The chemical problem at this site is its mixed character: helices, strands and loops put greasy side chains right beside acidic and basic ones, so a binder has to cover nonpolar surface without stranding charges. The target is a RelE/ParE family toxin of a type II toxin-antitoxin system, from an unclassified Candidatus Omnitrophota organism, and the binder is a nanobody.

Target sequence: MARHLVSTEKFRRAYRRLSASNQQLVEKALEQLGGYLKTGLAPVGLGITKLAPGVFEVRAGLDVRIVYVEEGPRCFLALLGDHDEVRRFLKRQ

Starting nanobody: QVQLQESGGGSVQPGGSLTLSCAASGYTRDILGYGWFRQAPGKENEGVAAIIVILEKPTYADSVKGRFTISRDNAKDTVYLRMNSLKPEDTAIYYCASRATYGSGGGDYDYWGQGTQVTVSS

Computed backbone of the complex, before any changes:
Amino acid sequence: MARHLVSTEKFRRAYRRLSASNQQLVEKALEQLGGYLKTGLAPVGLGITKLAPGVFEVRAGLDVRIVYVEEGPRCFLALLGDHDEVRRFLKRQ
Amino acid sequence: QVQLQESGGGSVQPGGSLTLSCAASGYTRDILGYGWFRQAPGKENEGVAAIIVILEKPTYADSVKGRFTISRDNAKDTVYLRMNSLKPEDTAIYYCASRATYGSGGGDYDYWGQGTQVTVSS
């Protein structure tokens, strides 16, 4: 059962505002997440936290988090932000 | 399964321009990135430009920065390499490649086109 990432403009805008080093961390996390979604096998160190039904978080760096939302085989990149931004995102859901 | 087909190669004089195209077909939704590579006679295959699809982020080899532009038409599953200010050292077979996922060999490209010749004659 293969799943795949779907990008959003909000996510890309947040990515572009990151430092070069944080951009690299996000790129690595997305590569690892894409592999996991396809195979179901997570590499060592890829931490995925379920935040709510169908809503998951991946920690790309110390204060860099990726939130994705599953809809069938599609996994939408809903948020790129820090811990506080993730908490605010969840309150609005 | 992904298939890639390059087009747009040819011969130009130094300073000239060419645009290469790479049409992707098959399971294109799984493509994470595209790359353009080149191989000149007697040299190793070298990365020229790449684009991360879901981030729309281009990257370039230092030797081509400011002269080459990678872009993608999302609606057509087509990637382009616009090459300006061409030099004789840009002469090579150019390959389009894609990567759909990372397994154990992160950064590796899974599917490759046939290649298209670019010749810059002095």

Numbering is sequential along each chain. All structures are computed, and each edit's effect is inferred from those predictions rather than measured.

## Trial 1: L55F

The binder's L55, in CDR2, rests against the target's helical F11, Y15 and L30. L55F is classed as affinity-reducing in the prediction. No reliable pose emerges, so there are no new contacts to read, but the ring may be too bulky here.

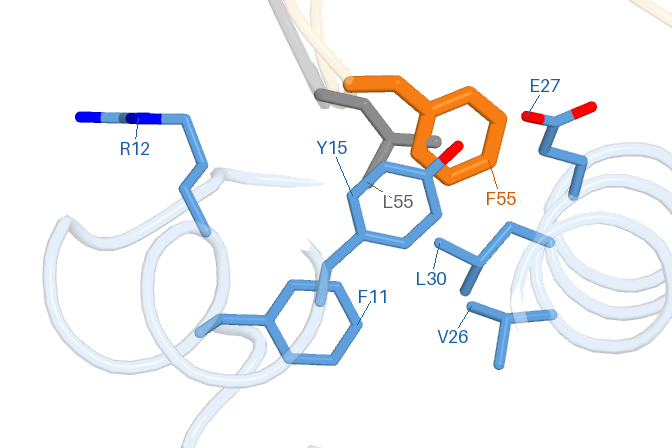
L55F near target F11, Y15 and L30, with the old side chain gray, the new one orange and target residues blue. In every panel, a dashed line is a polar contact in that particular model; the description keeps to bonds found in a majority of the models.

## Trial 2: T101Y

T101, in CDR3, only grazes the target's G34, G35 and K38. Judged against the running best, the T101Y variant's predicted hold is firmer, and the edit stays. The tyrosine meets target L5, E31 and G34, while binder D30 reaches target K38. Glycine leaves a helix surface exposed, which probably suits a flat ring.

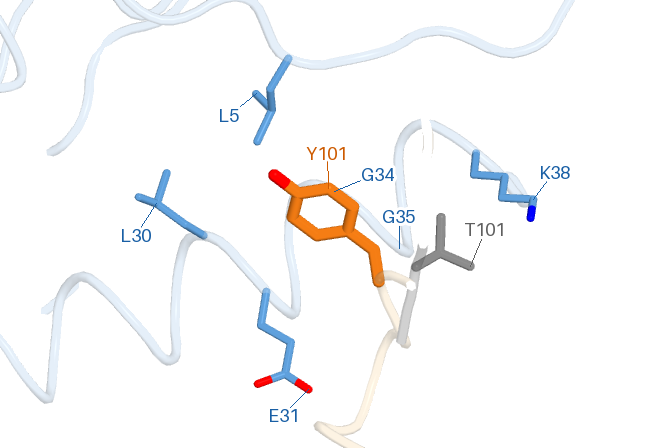
T101Y with target L5, E31, G34 and K38.

## Trial 3: L32F

L32, in CDR1, leans on the target's E31. Should L32F be adopted, the target is expected to be held much more tightly, so it is carried forward. The ring touches target L30 as well as E31, likely burying more nonpolar surface. Binder K57 also gains a hydrogen bond to target Y15.

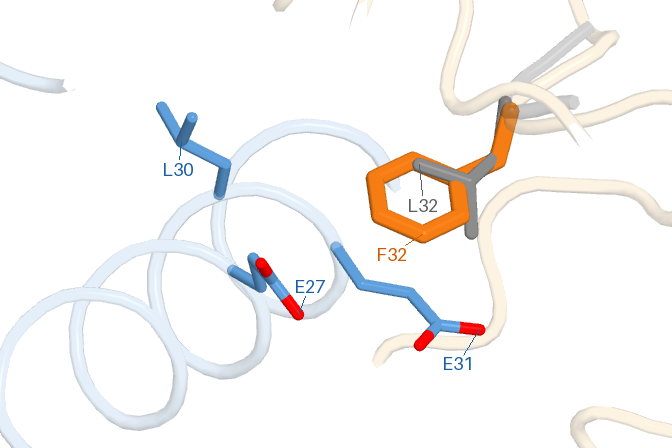
L32F with target E27, L30 and E31.

## Trial 4: I52N

I52, in CDR2, lies against the target's E27. Under I52N, predicted affinity goes down sharply. Asparagine finds no lasting contact, and binder I54 loses target L77. Although glutamate is charged, its stem is nonpolar, and isoleucine may be covering that stem while bracing the loop.

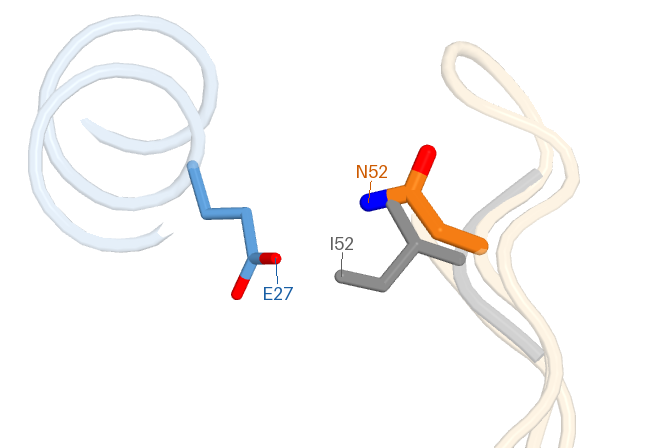
I52N beside target E27.

## Trial 5: L55Y

Binder L55 now touches the target's F11, Y15, E27 and L30. The prediction classes L55Y as strongly affinity-reducing. Tyrosine keeps all but F11, yet the pose shifts: binder D30 trades target K38 for a salt bridge with R74, and binder R29 leaves target H4. As with phenylalanine, the ring probably does not fit.

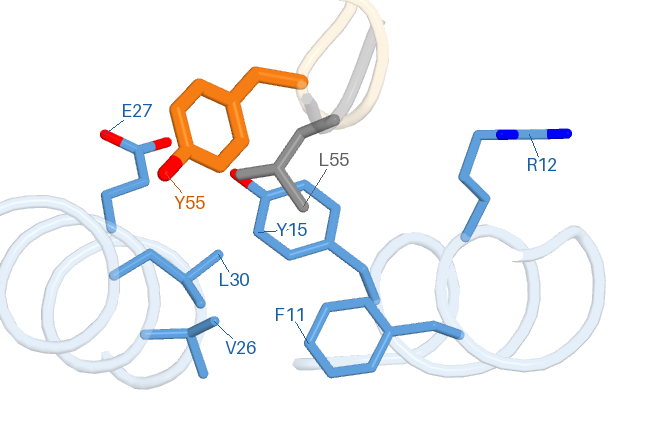
L55Y with target F11, Y15, E27 and L30.

## Trial 6: F32L and K57F

Binder F32 covers target L30 and E31. K57, in CDR2, lies along target Y15, hydrogen-bonds to it and forms a salt bridge with E27. Against the running best, the modelled hold with F32L and K57F is much looser. L32 keeps only E31, and F57 touches Y15, R16 and Q23 without lysine's polar bonds. Undoing the earlier gain at 32 could explain much of this, so K57F's share is unclear.

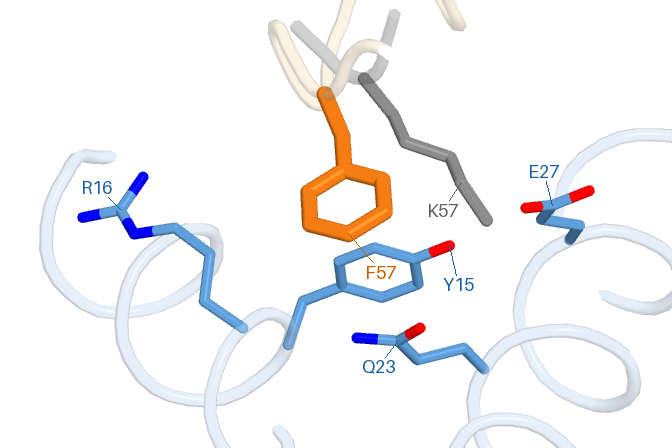
K57F with target Y15, R16, Q23 and E27.

## Trial 7: Y101P

In the running best, Y101 sits on the target's L30, E31 and G34. With Y101P, the target is expected to be held more weakly. Proline touches E31, G34 and G35 but misses L30, suggesting that its compact ring only partly replaces tyrosine.

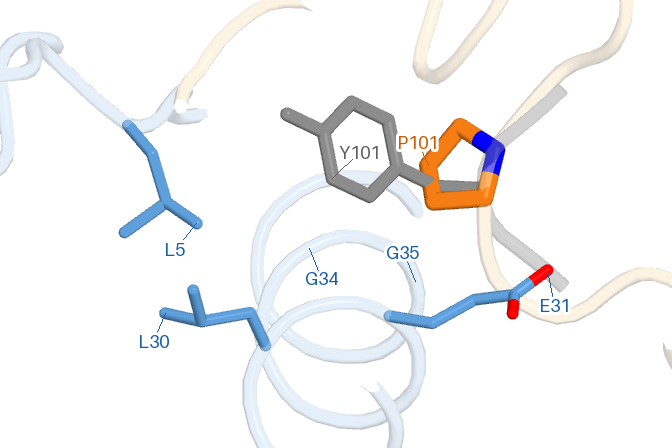
Y101P with target L30, E31, G34 and G35.

## Trial 8: Y101Q

Y101Q puts a flexible amide where the binder's ring covers target L30, E31 and G34. Computed affinity falls steeply. Glutamine retains only G34, and binder R29 loses its hydrogen bond to target H4. Length without a broad face seems insufficient.

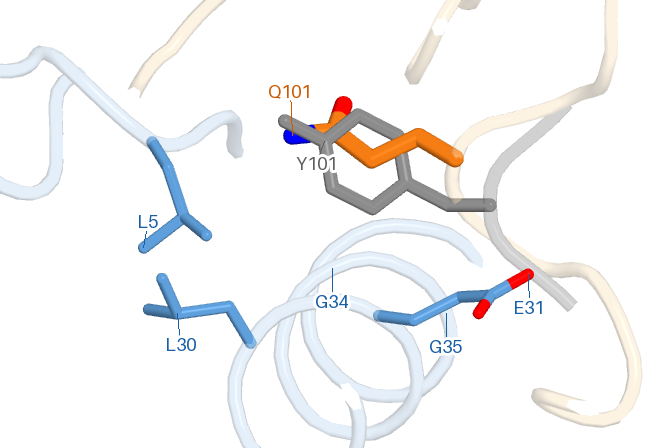
Y101Q with target L30, E31 and G34.

## Trial 9: Y101K

Y101K replaces the same ring, on target L30, E31 and G34, with a positive side chain. Its predicted class is strongly affinity-reducing. The complex has no trustworthy pose, so any attraction to E31 apparently fails to make up for the ring.

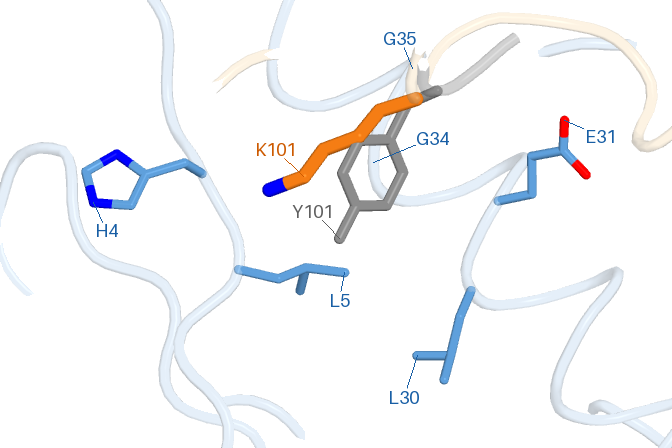
Y101K near target L30, E31 and G34.

## Trial 10: L55R

L55R brings a charge to where the binder's leucine meets target F11, Y15, E27 and L30. Compared with the running best, the predicted grip is far looser, with no dependable pose. All three replacements are larger than leucine, which points to limited room, and burying a charge may add to the cost.

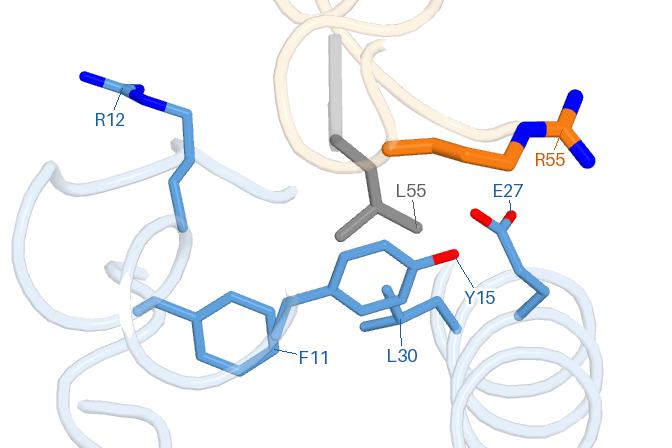
L55R near target F11, Y15, E27 and L30.

## Trial 11: F32Y and G103F

Binder F32 contacts target L30 and E31, while G103, in CDR3, skims target Q32, G35 and P43. Should F32Y and G103F be adopted, the target is predicted to be held about equally tightly, and neither is kept. Y32 gives up L30 but hydrogen-bonds to the E27 backbone, and F103 settles against G35 and P43. The edits may each be neutral or may cancel.

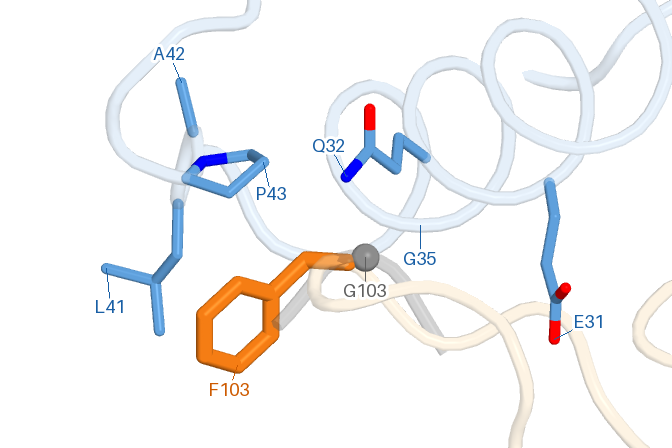
G103F with target Q32, G35 and P43.

## Trial 12: I54L

I54, in CDR2, nestles against the target's L5, S7 and L77, with a backbone hydrogen bond to S7. Under I54L, modelled affinity goes down. Leucine keeps everything except L77. The two side chains are isomers, so shape is the likely cause.

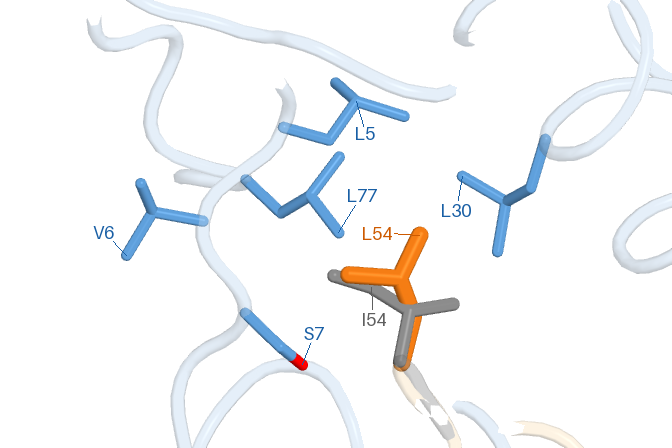
I54L with target L5, S7 and L77.

## Trial 13: R29T and I54M

R29, in CDR1, touches and hydrogen-bonds to target H4, and binder I54 meets target L5, S7 and L77. Together, R29T and I54M are predicted to be affinity-reducing. T29 has no stable partner, while M54 keeps isoleucine's contacts and adds V6. Losing H4 or isoleucine's stiffer shape could be responsible, but the pair does not separate them.

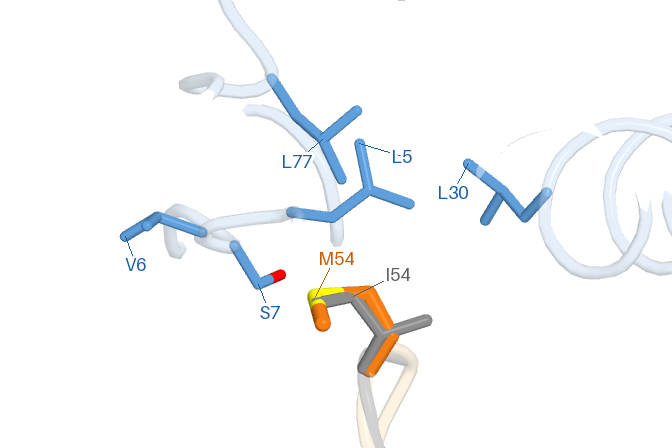
I54M with target L5, V6, S7 and L77.

## Trial 14: Y101R

Y101R swaps the binder's ring on target L30, E31 and G34 for a flat, charged group on a long tether. Relative to the running best, the computed hold is much looser, and the placement is uncertain. As with lysine, positive charge looks a poor substitute for an aromatic face.

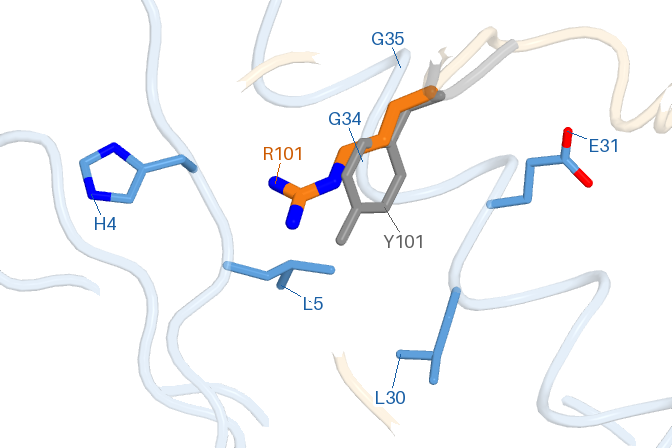
Y101R near target L30, E31 and G34.

## Trial 15: I52A

I52A trims the binder side chain that rests on target E27 to a methyl. With it, the target is expected to be held far more weakly. Alanine makes no consistent contact, binder L55 loses target F11, and binder K57 hydrogen-bonds to target Q23 instead of Y15. Together with I52N, this suggests that nonpolar bulk here positions the rest of CDR2.

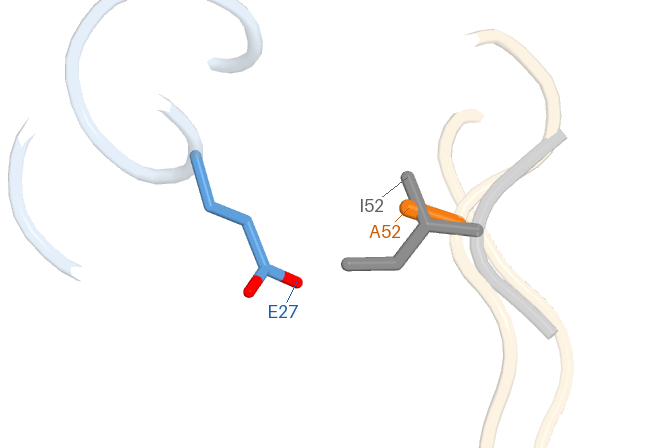
I52A beside target E27.

## Trial 16: Y101A

Y101A removes the binder's ring from target L30, E31 and G34. Predicted affinity drops heavily. Alanine still touches E31 and G34 but cannot reach L30. Lost coverage is the likely cause, though the contacts do not fully explain why proline costs less.

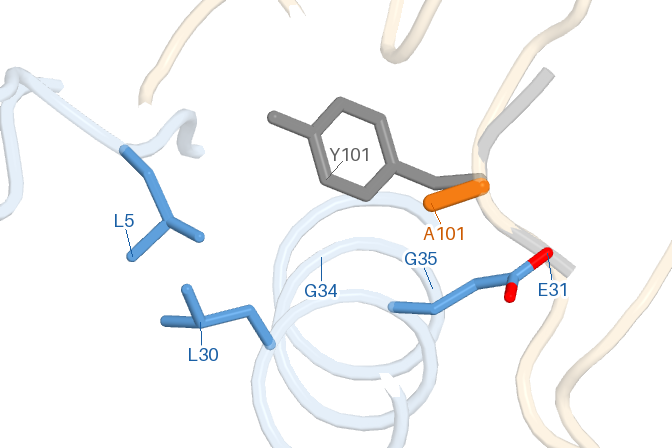
Y101A with target L30, E31 and G34.

## Trial 17: Y102S and G103V

In CDR3, Y102 just brushes target E31, and G103 lightly meets target Q32, G35 and P43. Y102S with G103V is classed as affinity-enhancing in the prediction, and both are kept. S102 bonds backbone to backbone with E31, while V103 makes a backbone hydrogen bond to Q32 and rests on G35 and P43. The loop probably seats better, despite binder R29 losing its hydrogen bond to target H4. Neither edit can take the credit alone.

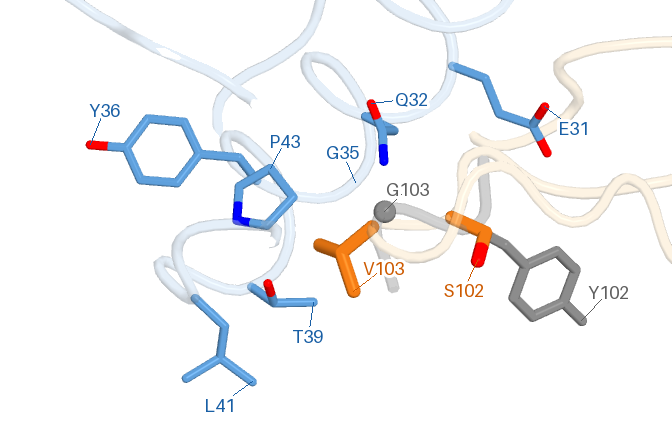
Y102S and G103V with target E31, Q32, G35 and P43.

## Trial 18: K57N and G105R

Binder K57 engages target Y15 and E27, and G105, in CDR3, sits at the fringe of target K28, E31 and Q32. Judged against the running best, the predicted hold with K57N and G105R is looser. N57 preserves the Y15 contacts but loses the E27 salt bridge, R105 only grazes E31, and binder I54 shifts from target L77 to L30. The missing bridge is a plausible cause, though G105R may contribute.

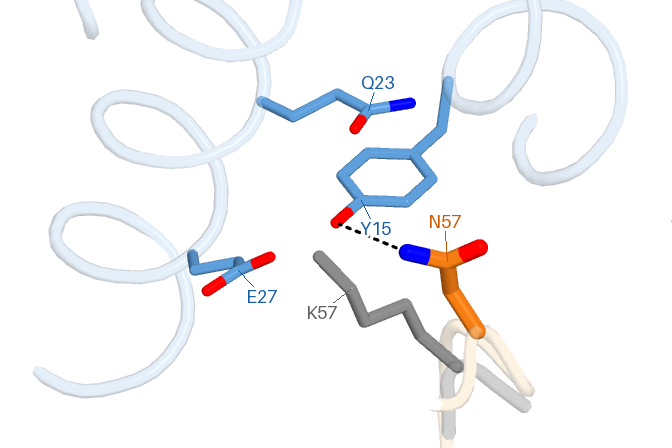
K57N with target Y15, Q23 and E27.

## Trial 19: V103S

Binder V103 touches target G35 and P43 and hydrogen-bonds through its backbone to Q32. Should V103S be adopted, the target is expected to be held about as tightly, so valine stays. Serine makes the same contacts, suggesting that backbone placement matters more here than a greasy side chain.

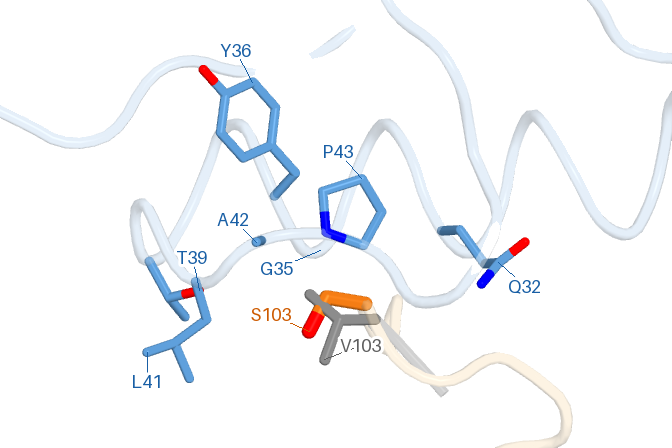
V103S with target Q32, G35 and P43.

## What the target wants

The best design overall carries L32F, T101Y, Y102S and G103V. It is predicted to bind far better than the start, with a confidently modelled interface.

Final nanobody: QVQLQESGGGSVQPGGSLTLSCAASGYTRDIFGYGWFRQAPGKENEGVAAIIVILEKPTYADSVKGRFTISRDNAKDTVYLRMNSLKPEDTAIYYCASRAYSVSGGGDYDYWGQGTQVTVSS

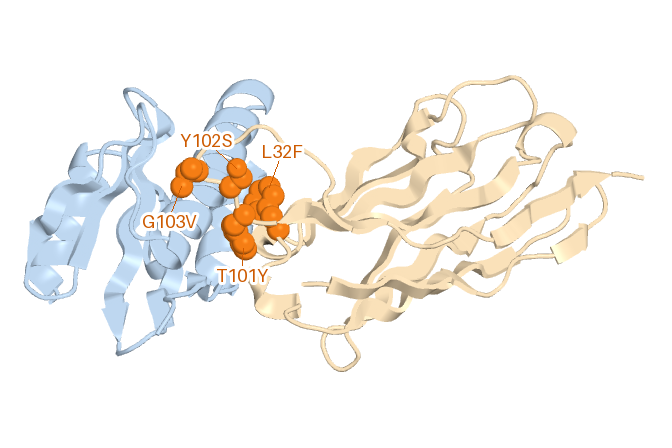
The final complex, with the target pale blue, the binder pale orange and side chains changed from the start as orange spheres.

The predictions favor aromatic rings at binder positions 32 and 101, covering the target helix around L30, E31 and G34. In CDR2 they favor closely fitting aliphatic side chains: I52 on target E27, I54 on L5, S7 and L77, and L55 among F11, Y15 and L30.

Around these, the model pairs binder D30 with target K38, E56 with R12, K57 with E27 and R99 with E31, although no trial isolates those salt bridges. Binder positions 102 and 103 contribute backbone hydrogen bonds to target E31 and Q32, and 103 accepts valine or serine.

The predictions argue against rings or arginine at 55, smaller or polar residues at 52, leucine at 54, and small, flexible or positively charged replacements for Y101.